# Side-chain chemistry at a nanobody interface with a sulfur carrier protein

How can a binder cover exposed hydrocarbon without stranding the charged groups beside it? That is the problem posed by this site on the bacterial molybdopterin synthase sulfur carrier subunit, where helices mix leucines with acidic and basic residues next to a short strand.

The target sequence is: MKVRVLFFGHLKDRSGECEQVDAPSSATVKDVLDILCERHPELLQWLGFTRVAVNMEYASPDTPLREGDEVALLPPMSGG

The starting binder is a nanobody of 123 residues: DVQLVESGGGLVQPGGSLRLSCAASGFTSSIRFMGWFRQAPGKEREFIGAIRISRGSTFYAVSVKGRFTISRDNSKNTLYLQMNSLRPEDTAVYYCAALEIPSDSDVVAKVYWGQGTLVTVSS

Here is the predicted structure of the unmutated complex.
């Protein structure tokens, strides 16, 4: 299953605008984050208090994903 | 909550070795990664290495690969960083970090940090 991760805020500065992730066919947001952190472990330090949206709707780490979904990582506004 | 306490820092000569420890309390099954970062004065914090808790797989920055090794004592929830062939440029405060991906939460991640332990590599 292919999903597209969209990076916003300071995450965009570190990782670029987006990245495609190949995930298991029954994956959740949590599984996609695990894959992303294994590829880019330097992101571990920046993910705190980040929210997620799936296809423009706020979601949780447990939200199931489908082929072609867009997973947006939304950190808090800059400065904290 | 998770609390992390680093220890083992100190002064060491170039080419020497040092072993850092990170004791974790309040550790939960939601903690998915632990790692080491360092920050030298006037520089950005730099990733050193991490371990995926569930699988034990380890990941290292290019600058330390082959010299530094991460290991974990599951029975004590303690993360180690074995640093070999130390160089003056390894001088920094070393921080332990843990990444939680909480269930039933409006945030996807919480990151916990230790207070840091100073490593000085100098003759």
């Amino acid at each position: 299953m292919k999903v597209r991760v969209l990076f916003f805020g300071h995450l965009k500065d570190r990782s670029g605008e987006c990245e495609q992730v190949d995930a298991p066919s029954s994956a959740t947001v949590k599984d996609v984050l695990d894959i992303l952190c294994e590829r880019h472990p330097e992101l571990l330090q920046w993910l705190g208090f980040t929210r997620v949206a799936v296809n423009m709707e706020y979601a949780s780490p447990d939200t199931p994903l489908r082929e072609g979904d867009e997973v947006a990582l939304l950190p808090p506004m800059s400065g904290g | 909550d998770v609390q992390l306490v680093e220890s083992g820092g100190g002064l060491v000569q170039p080419g020497g070795s040092l072993r850092l420890s990170c004791a974790a309390s309040g550790f939960t099954s939601s903690i998915r990664f632990m790692g080491w970062f360092r920050q030298a004065p006037g520089k950005e914090r730099e990733f050193i290495g991490a371990i995926r808790i569930s699988r034990g797989s380890t990941f290292y920055a290019v600058s330390v690969k082959g010299r530094f090794t991460i290991s974990r004592d599951n029975s004590k929830n303690t993360l180690y960083l074995q640093m070999n062939s130390l160089r003056p440029e390894d001088t920094a405060v070393y921080y332990c970090a843990a990444l939680e991906i909480p269930s039933d939460s409006d945030v996807v991640a919480k990151v916990y940090w230790g207070q840091g332990t100073l490593v000085t590599v100098s003759s």

Numbering is sequential along each chain and follows no antibody scheme. All structures and binding outcomes here are computed, with none measured.

In the starting model, the binder's CDR1 and CDR2 loops face the target helix carrying D34, C37 and E38. CDR3 reaches the target strand at F49 and T50, while the framework meets the target around P41 and Q45. Each variant is built on, and compared with, the best design so far, called the template.

## R52K/S103N

Under R52K/S103N, predicted affinity for the target holds steady. In CDR2, lysine keeps the salt bridges that arginine makes with target D34 and E38, suggesting that either cation serves. In CDR3, N103 preserves serine's hydrogen bond to target K30, although neighbouring D104 loses a backbone hydrogen bond to target D62. The starting design remains the template.

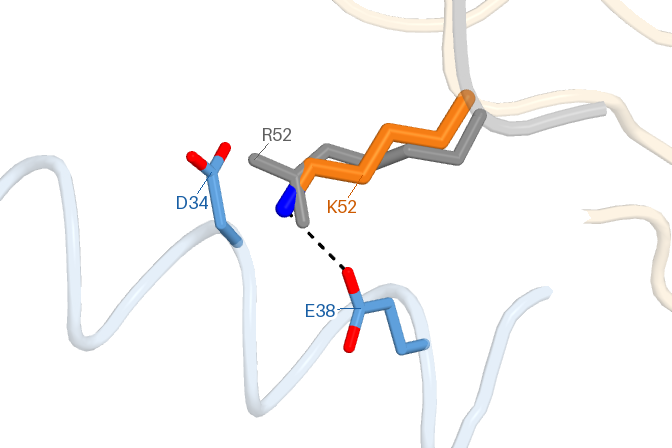
R52K beside target D34 and E38, with the old side chain gray, the new one orange and target residues blue. The close-ups each come from a single predicted structure, whose polar contacts are dashed; only those that persist from model to model count as bonds in the text.

## R52A/S103I

Per the model, R52A/S103I probably impairs recognition of the target severely. No reliable complex emerges, so the explanation must come from the old contacts. Alanine cannot form salt bridges with target D34 and E38, and isoleucine's side chain cannot hydrogen bond to target K30. Either loss could contribute, and neither substitution is kept.

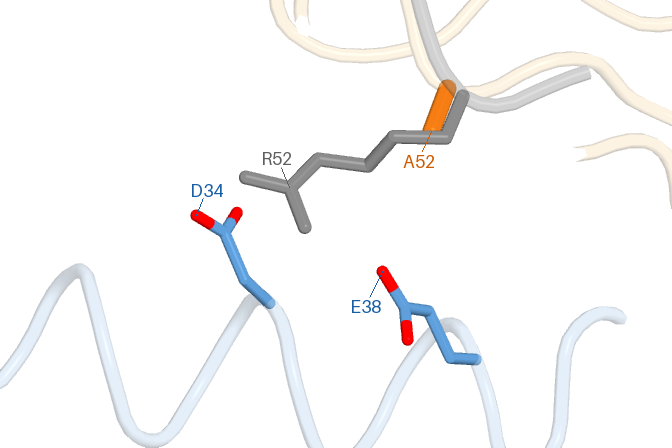
R52A with target D34 and E38.

## R32Y/V111M

Here's the takeaway for R32Y/V111M: predicted binding deteriorates sharply. The model cannot place this variant with any certainty. Tyrosine removes the CDR1 charge that pairs with target D34, while methionine lengthens a CDR3 side chain that only grazes target L44, L47 and G48. Lost attraction and crowding are both plausible. The template is unchanged.

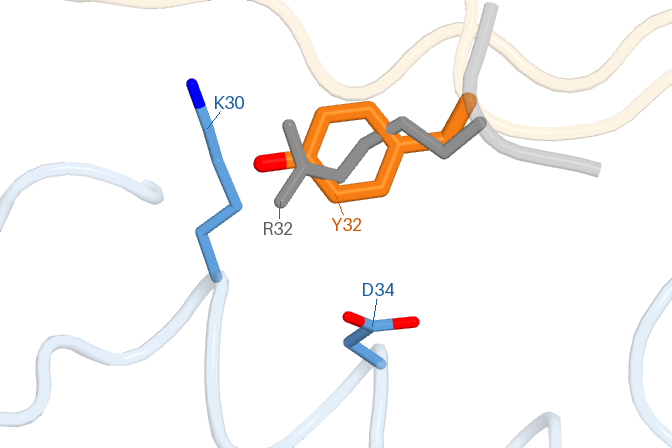
R32Y with target K30 and D34.

## F33L/S105G

The outcome of F33L/S105G is a predicted loss of binding to the target. In CDR1, F33 lies against target D34, C37, E38 and L44, whereas leucine retains only C37. In CDR3, glycine gives up serine's faint contact with target S60 and P61, and hydrogen bonds to target Q45 and K30 disappear elsewhere. Losing the broad ring is a likely cause, though it is not isolated. The pair is dropped.

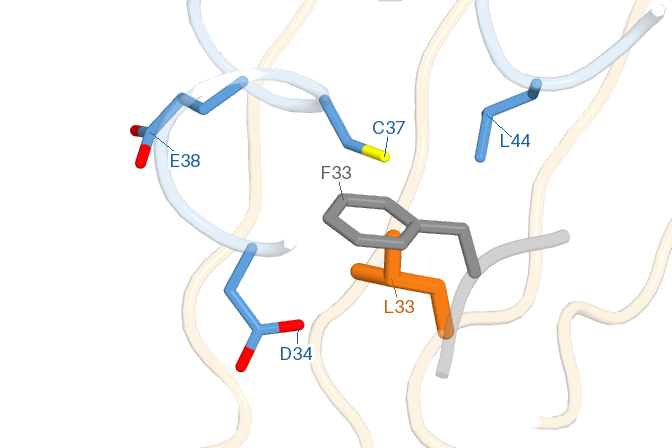
F33L among target D34, C37, E38 and L44.

## S57N/L99I

Under S57N/L99I, computed affinity goes down. N57 in CDR2 turns a marginal contact with target E38 into a hydrogen bond, and I99 in CDR3 still meets target L44. However, binder F33, R45 and F47 lose interactions with target E38, Q45 and E42, respectively. The new bond, even with extra packing by binder V108, apparently fails to repay those losses. The template stays.

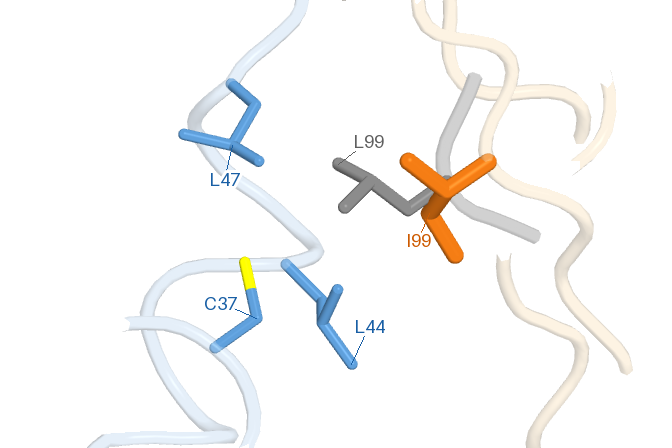
L99I near target C37, L44 and L47.

## L99I/A109I

Per the model, L99I/A109I probably enhances recognition of the target. I99 maintains contact with target L44. Further along CDR3, I109 keeps alanine's contact with target L47 and backbone hydrogen bond to F49, and adds both packing and a backbone bond with T50. Binder D106 also gains contact with target Y58, although binder I101 and S103 let go of target K30.

Isoleucine is β-branched and favors extended backbones, so it may suit pairing with this strand. The contacts point toward position 109 without proving it responsible. Both substitutions enter the template.

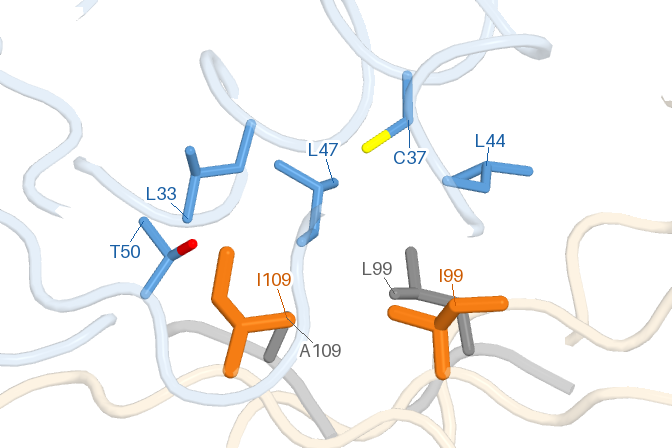
A109I and L99I with target L33, C37, L44, L47 and T50.

## S105G/D106E

The takeaway for S105G/D106E is that modelled binding improves. These CDR3 residues keep their partners: G105 skims target A59, S60 and P61, while E106 forms a salt bridge with target R51 and rests against Y58. Binder F47 regains target E42, and binder R45 loses a backbone bond to target Q45. Glutamate's reach may ease the salt bridge's geometry, but the contacts do not settle the cause. This variant becomes the template.

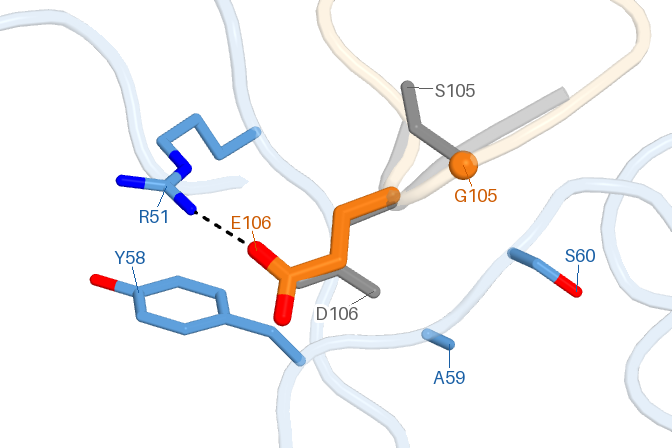
D106E and S105G with target R51, Y58, A59 and S60.

## R52Y/G105Y

The outcome of R52Y/G105Y is a large loss of predicted binding. Y52 still lies against target D34 and E38 and hydrogen bonds to D34, but the salt bridges are gone. Y105 gains a backbone bond to target S60, while binder I109 loses packing with target T50. A neutral ring is probably a poor replacement for a cation between carboxylates, though bulk at 105 may also hurt. Neither is kept.

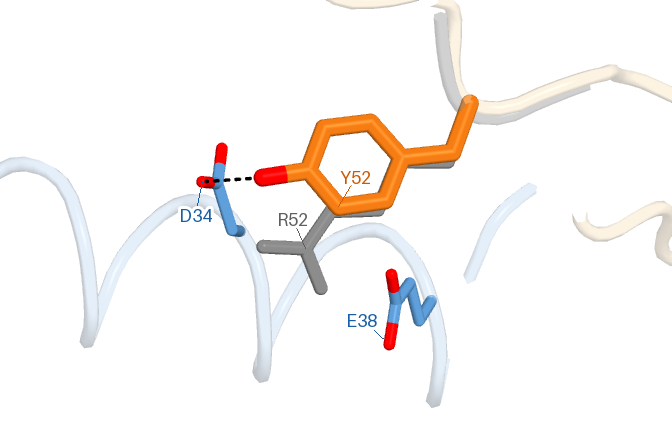
R52Y beside target D34 and E38.

## I53V/I99A

Under I53V/I99A, expected affinity stays about the same. Position 53 in CDR2 has no persistent target contact with either side chain. Alanine at 99 nearly withdraws from target L44, which suggests that this contact is dispensable when the rest of the interface is intact. The template retains both isoleucines.

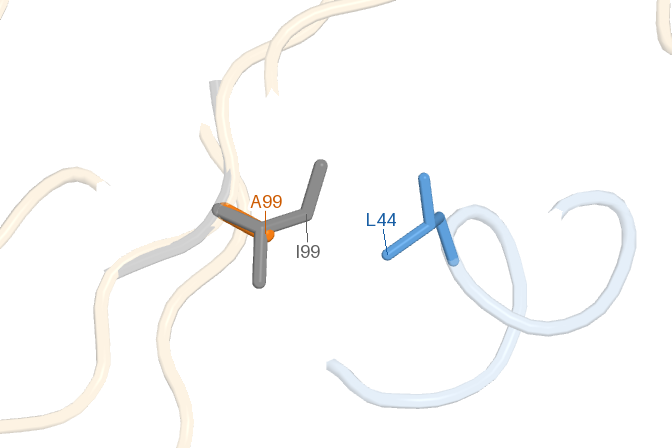
I99A next to target L44.

## I99V/I101V/I109H

Per the model, I99V/I101V/I109H probably weakens recognition greatly. No dependable bound arrangement is found. The valines shorten CDR3 side chains that meet target L44 and L33, and histidine puts a polar ring where I109 fits against target L47 and T50. Since position 99 can tolerate alanine, the other substitutions are the stronger suspects. The template stands.

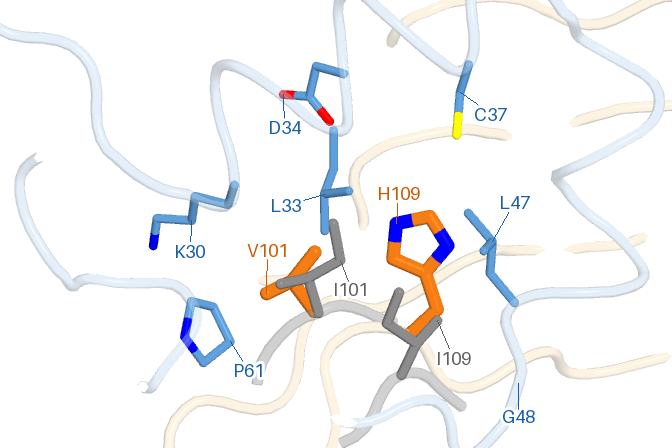
I109H and I101V with nearby target residues, including L33, L47, G48 and P61.

## F33Y/I109L

Here's the takeaway for F33Y/I109L: computed binding deteriorates markedly. Y33 trades packing against target D34 for a hydrogen bond to its backbone, and binder R45 loses its hydrogen bond to target Q45. L109 retains isoleucine's partners, and other contacts even appear, so the contacts explain little of so large a drop. Burying a hydroxyl or losing β-branching could each carry a cost. Both substitutions are discarded.

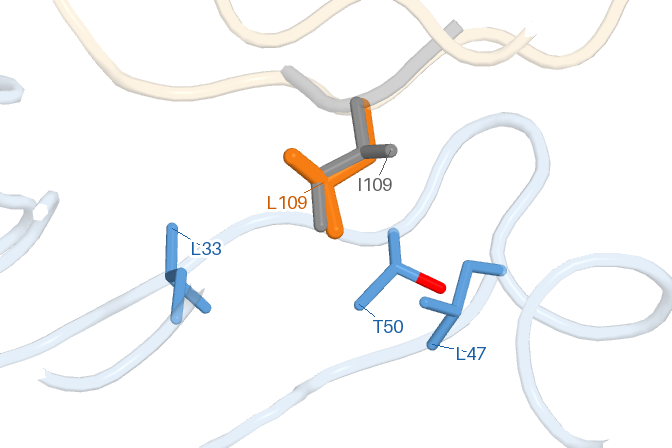
I109L with target L33, L47 and T50.

## I99V/V111A

The predicted outcome of I99V/V111A is a loss of binding. V99 still reaches target L44, but A111 only brushes target G48, where valine sits snugly. Glycine leaves its backbone exposed, and covering it may take more bulk than alanine offers. Given the earlier tolerance of a small residue at 99, position 111 is the likelier cause. The template does not change.

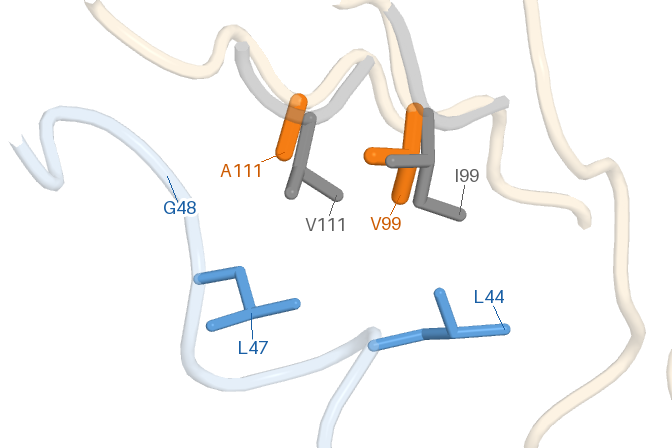
V111A and I99V with target L44, L47 and G48.

## F59W/I99M/G105S

Under F59W/I99M/G105S, modelled affinity falls steeply. W59 in CDR2 keeps phenylalanine's contacts with target E38 and P41, M99 reaches target C37 as well as L44, and S105 remains peripheral. Meanwhile, binder F33, R45 and E106 lose interactions with target L44, Q45 and Y58, respectively. The larger ring or the longer methionine may displace well-seated neighbours. This variant is set aside.

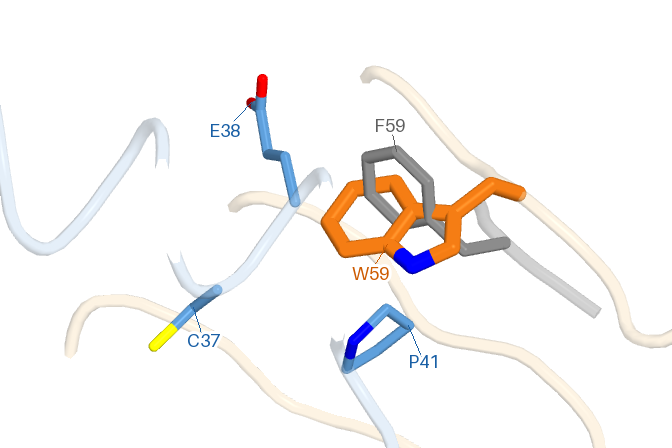
F59W beside target C37, E38 and P41.

## R32S/E106D

Per the model, R32S/E106D probably impairs recognition. S32 replaces arginine's like-charge approach to target K30 with a hydrogen bond, but surrenders the salt bridge to target D34. D106 still engages target R51 and Y58, while binder I109 loses packing with target T50. The missing charge, the shorter acid or both may be responsible. The template keeps R32 and E106.

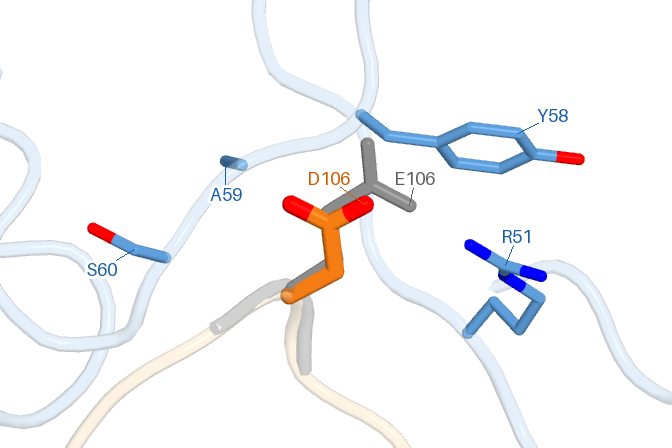
E106D with target R51, Y58, A59 and S60.

## F33Y/P102E

For F33Y/P102E, the takeaway is that predicted binding deteriorates badly. Y33 hydrogen bonds to target D34 and stays against it, but leaves C37, E38 and L44. E102 loses proline's light touch on target P61 and removes a backbone restraint from CDR3. The hydroxyl may draw the ring out of place, although a looser loop could also matter. Neither substitution is carried forward.

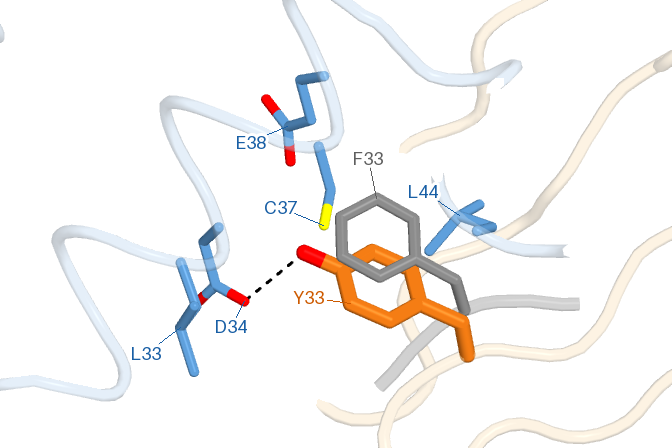
F33Y among target L33, D34, C37, E38 and L44.

## F33L/F59Y/V108L

The outcome of F33L/F59Y/V108L is a major loss of computed binding. Leucine at 33 holds target C37 and L44 but loses D34 and E38, and Y59 loses target P41. In CDR3, L108 adds target R51 to its contact with F49. Poorer coverage of the helical surface plausibly outweighs that addition. The template is retained.

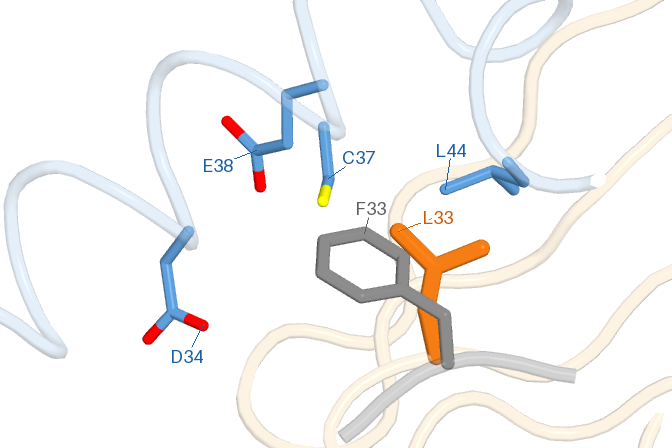
F33L with target D34, C37, E38 and L44.

## I99A/E106S/I109A

Under I99A/E106S/I109A, predicted affinity drops sharply, and the model gives no trustworthy complex. Serine cannot keep the salt bridge to target R51, and the alanines strip away hydrocarbon facing target L44, L47 and T50. Each alanine appears in an earlier design that does dock in the model, so the lost charge or the accumulated losses may be decisive. None is adopted.

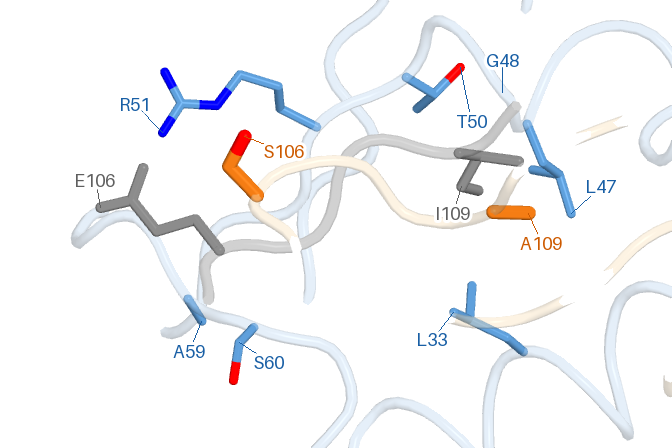
I109A and E106S with nearby target residues, including L33, L47, T50 and R51.

## I99L/S103D/G105S

Per the model, I99L/S103D/G105S probably enhances recognition. The restored L99 touches target L47 as well as L44, and binder R32 regains packing against target K30. S105 only skims target A59 and S60. D103 replaces a loosely engaged serine with a negative charge near target D62, which would ordinarily be unfavorable. Better nonpolar packing may explain the gain, but no substitution can be credited alone. All three are carried forward.

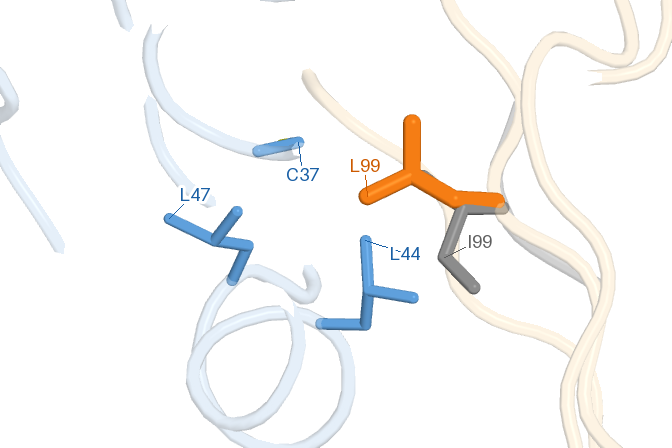
I99L near target C37, L44 and L47.

## The final design: S103D/D106E/A109I

The best design overall is: DVQLVESGGGLVQPGGSLRLSCAASGFTSSIRFMGWFRQAPGKEREFIGAIRISRGSTFYAVSVKGRFTISRDNSKNTLYLQMNSLRPEDTAVYYCAALEIPDDSEVVIKVYWGQGTLVTVSS

Positions 99 and 105 have returned to their starting residues, so the net change is S103D/D106E/A109I, all within CDR3. Its interface is modelled with confidence, and its predicted binding is far better than that of the starting design.

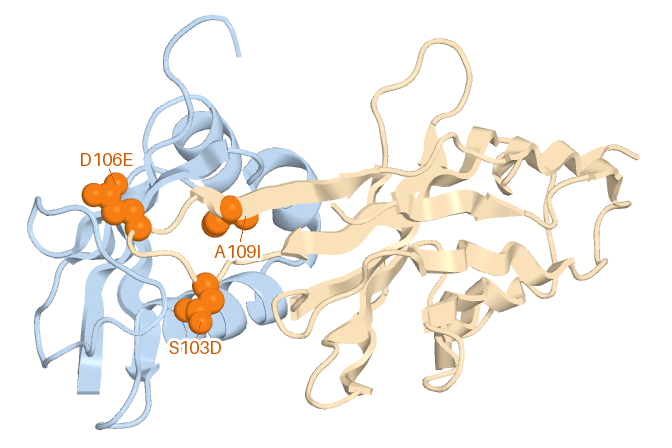
The whole final complex, with the target pale blue, the binder pale orange and side chains that differ from the start as orange spheres.

## What this target wants from a binder

Because every variant combines substitutions, preferences at single positions remain inferences. Along the helices, the predictions favor positive charge facing target D34 and E38: arginine at binder position 32, and arginine or lysine at 52. Beside these charges they favor phenylalanine at 33 and 59, covering target C37, L44 and P41. The binder's framework residues F37, R45 and W113 meet target Q45, but their preferences are untested.

Along the strand, the predictions favor a CDR3 that pairs its backbone with target F49 and T50, with isoleucine at 109, glutamate at 106 facing target R51, and valine at 111 over target G48. Position 99 is more forgiving: leucine belongs to the best combination, while isoleucine and alanine can be accommodated.

The changes to avoid, as modelled, are neutralizing 32, 52 or 106, replacing either phenylalanine even with a close relative, and trimming several CDR3 side chains together. An added hydrogen bond is no assurance of better predicted binding when it comes at the expense of a salt bridge or a well-seated ring.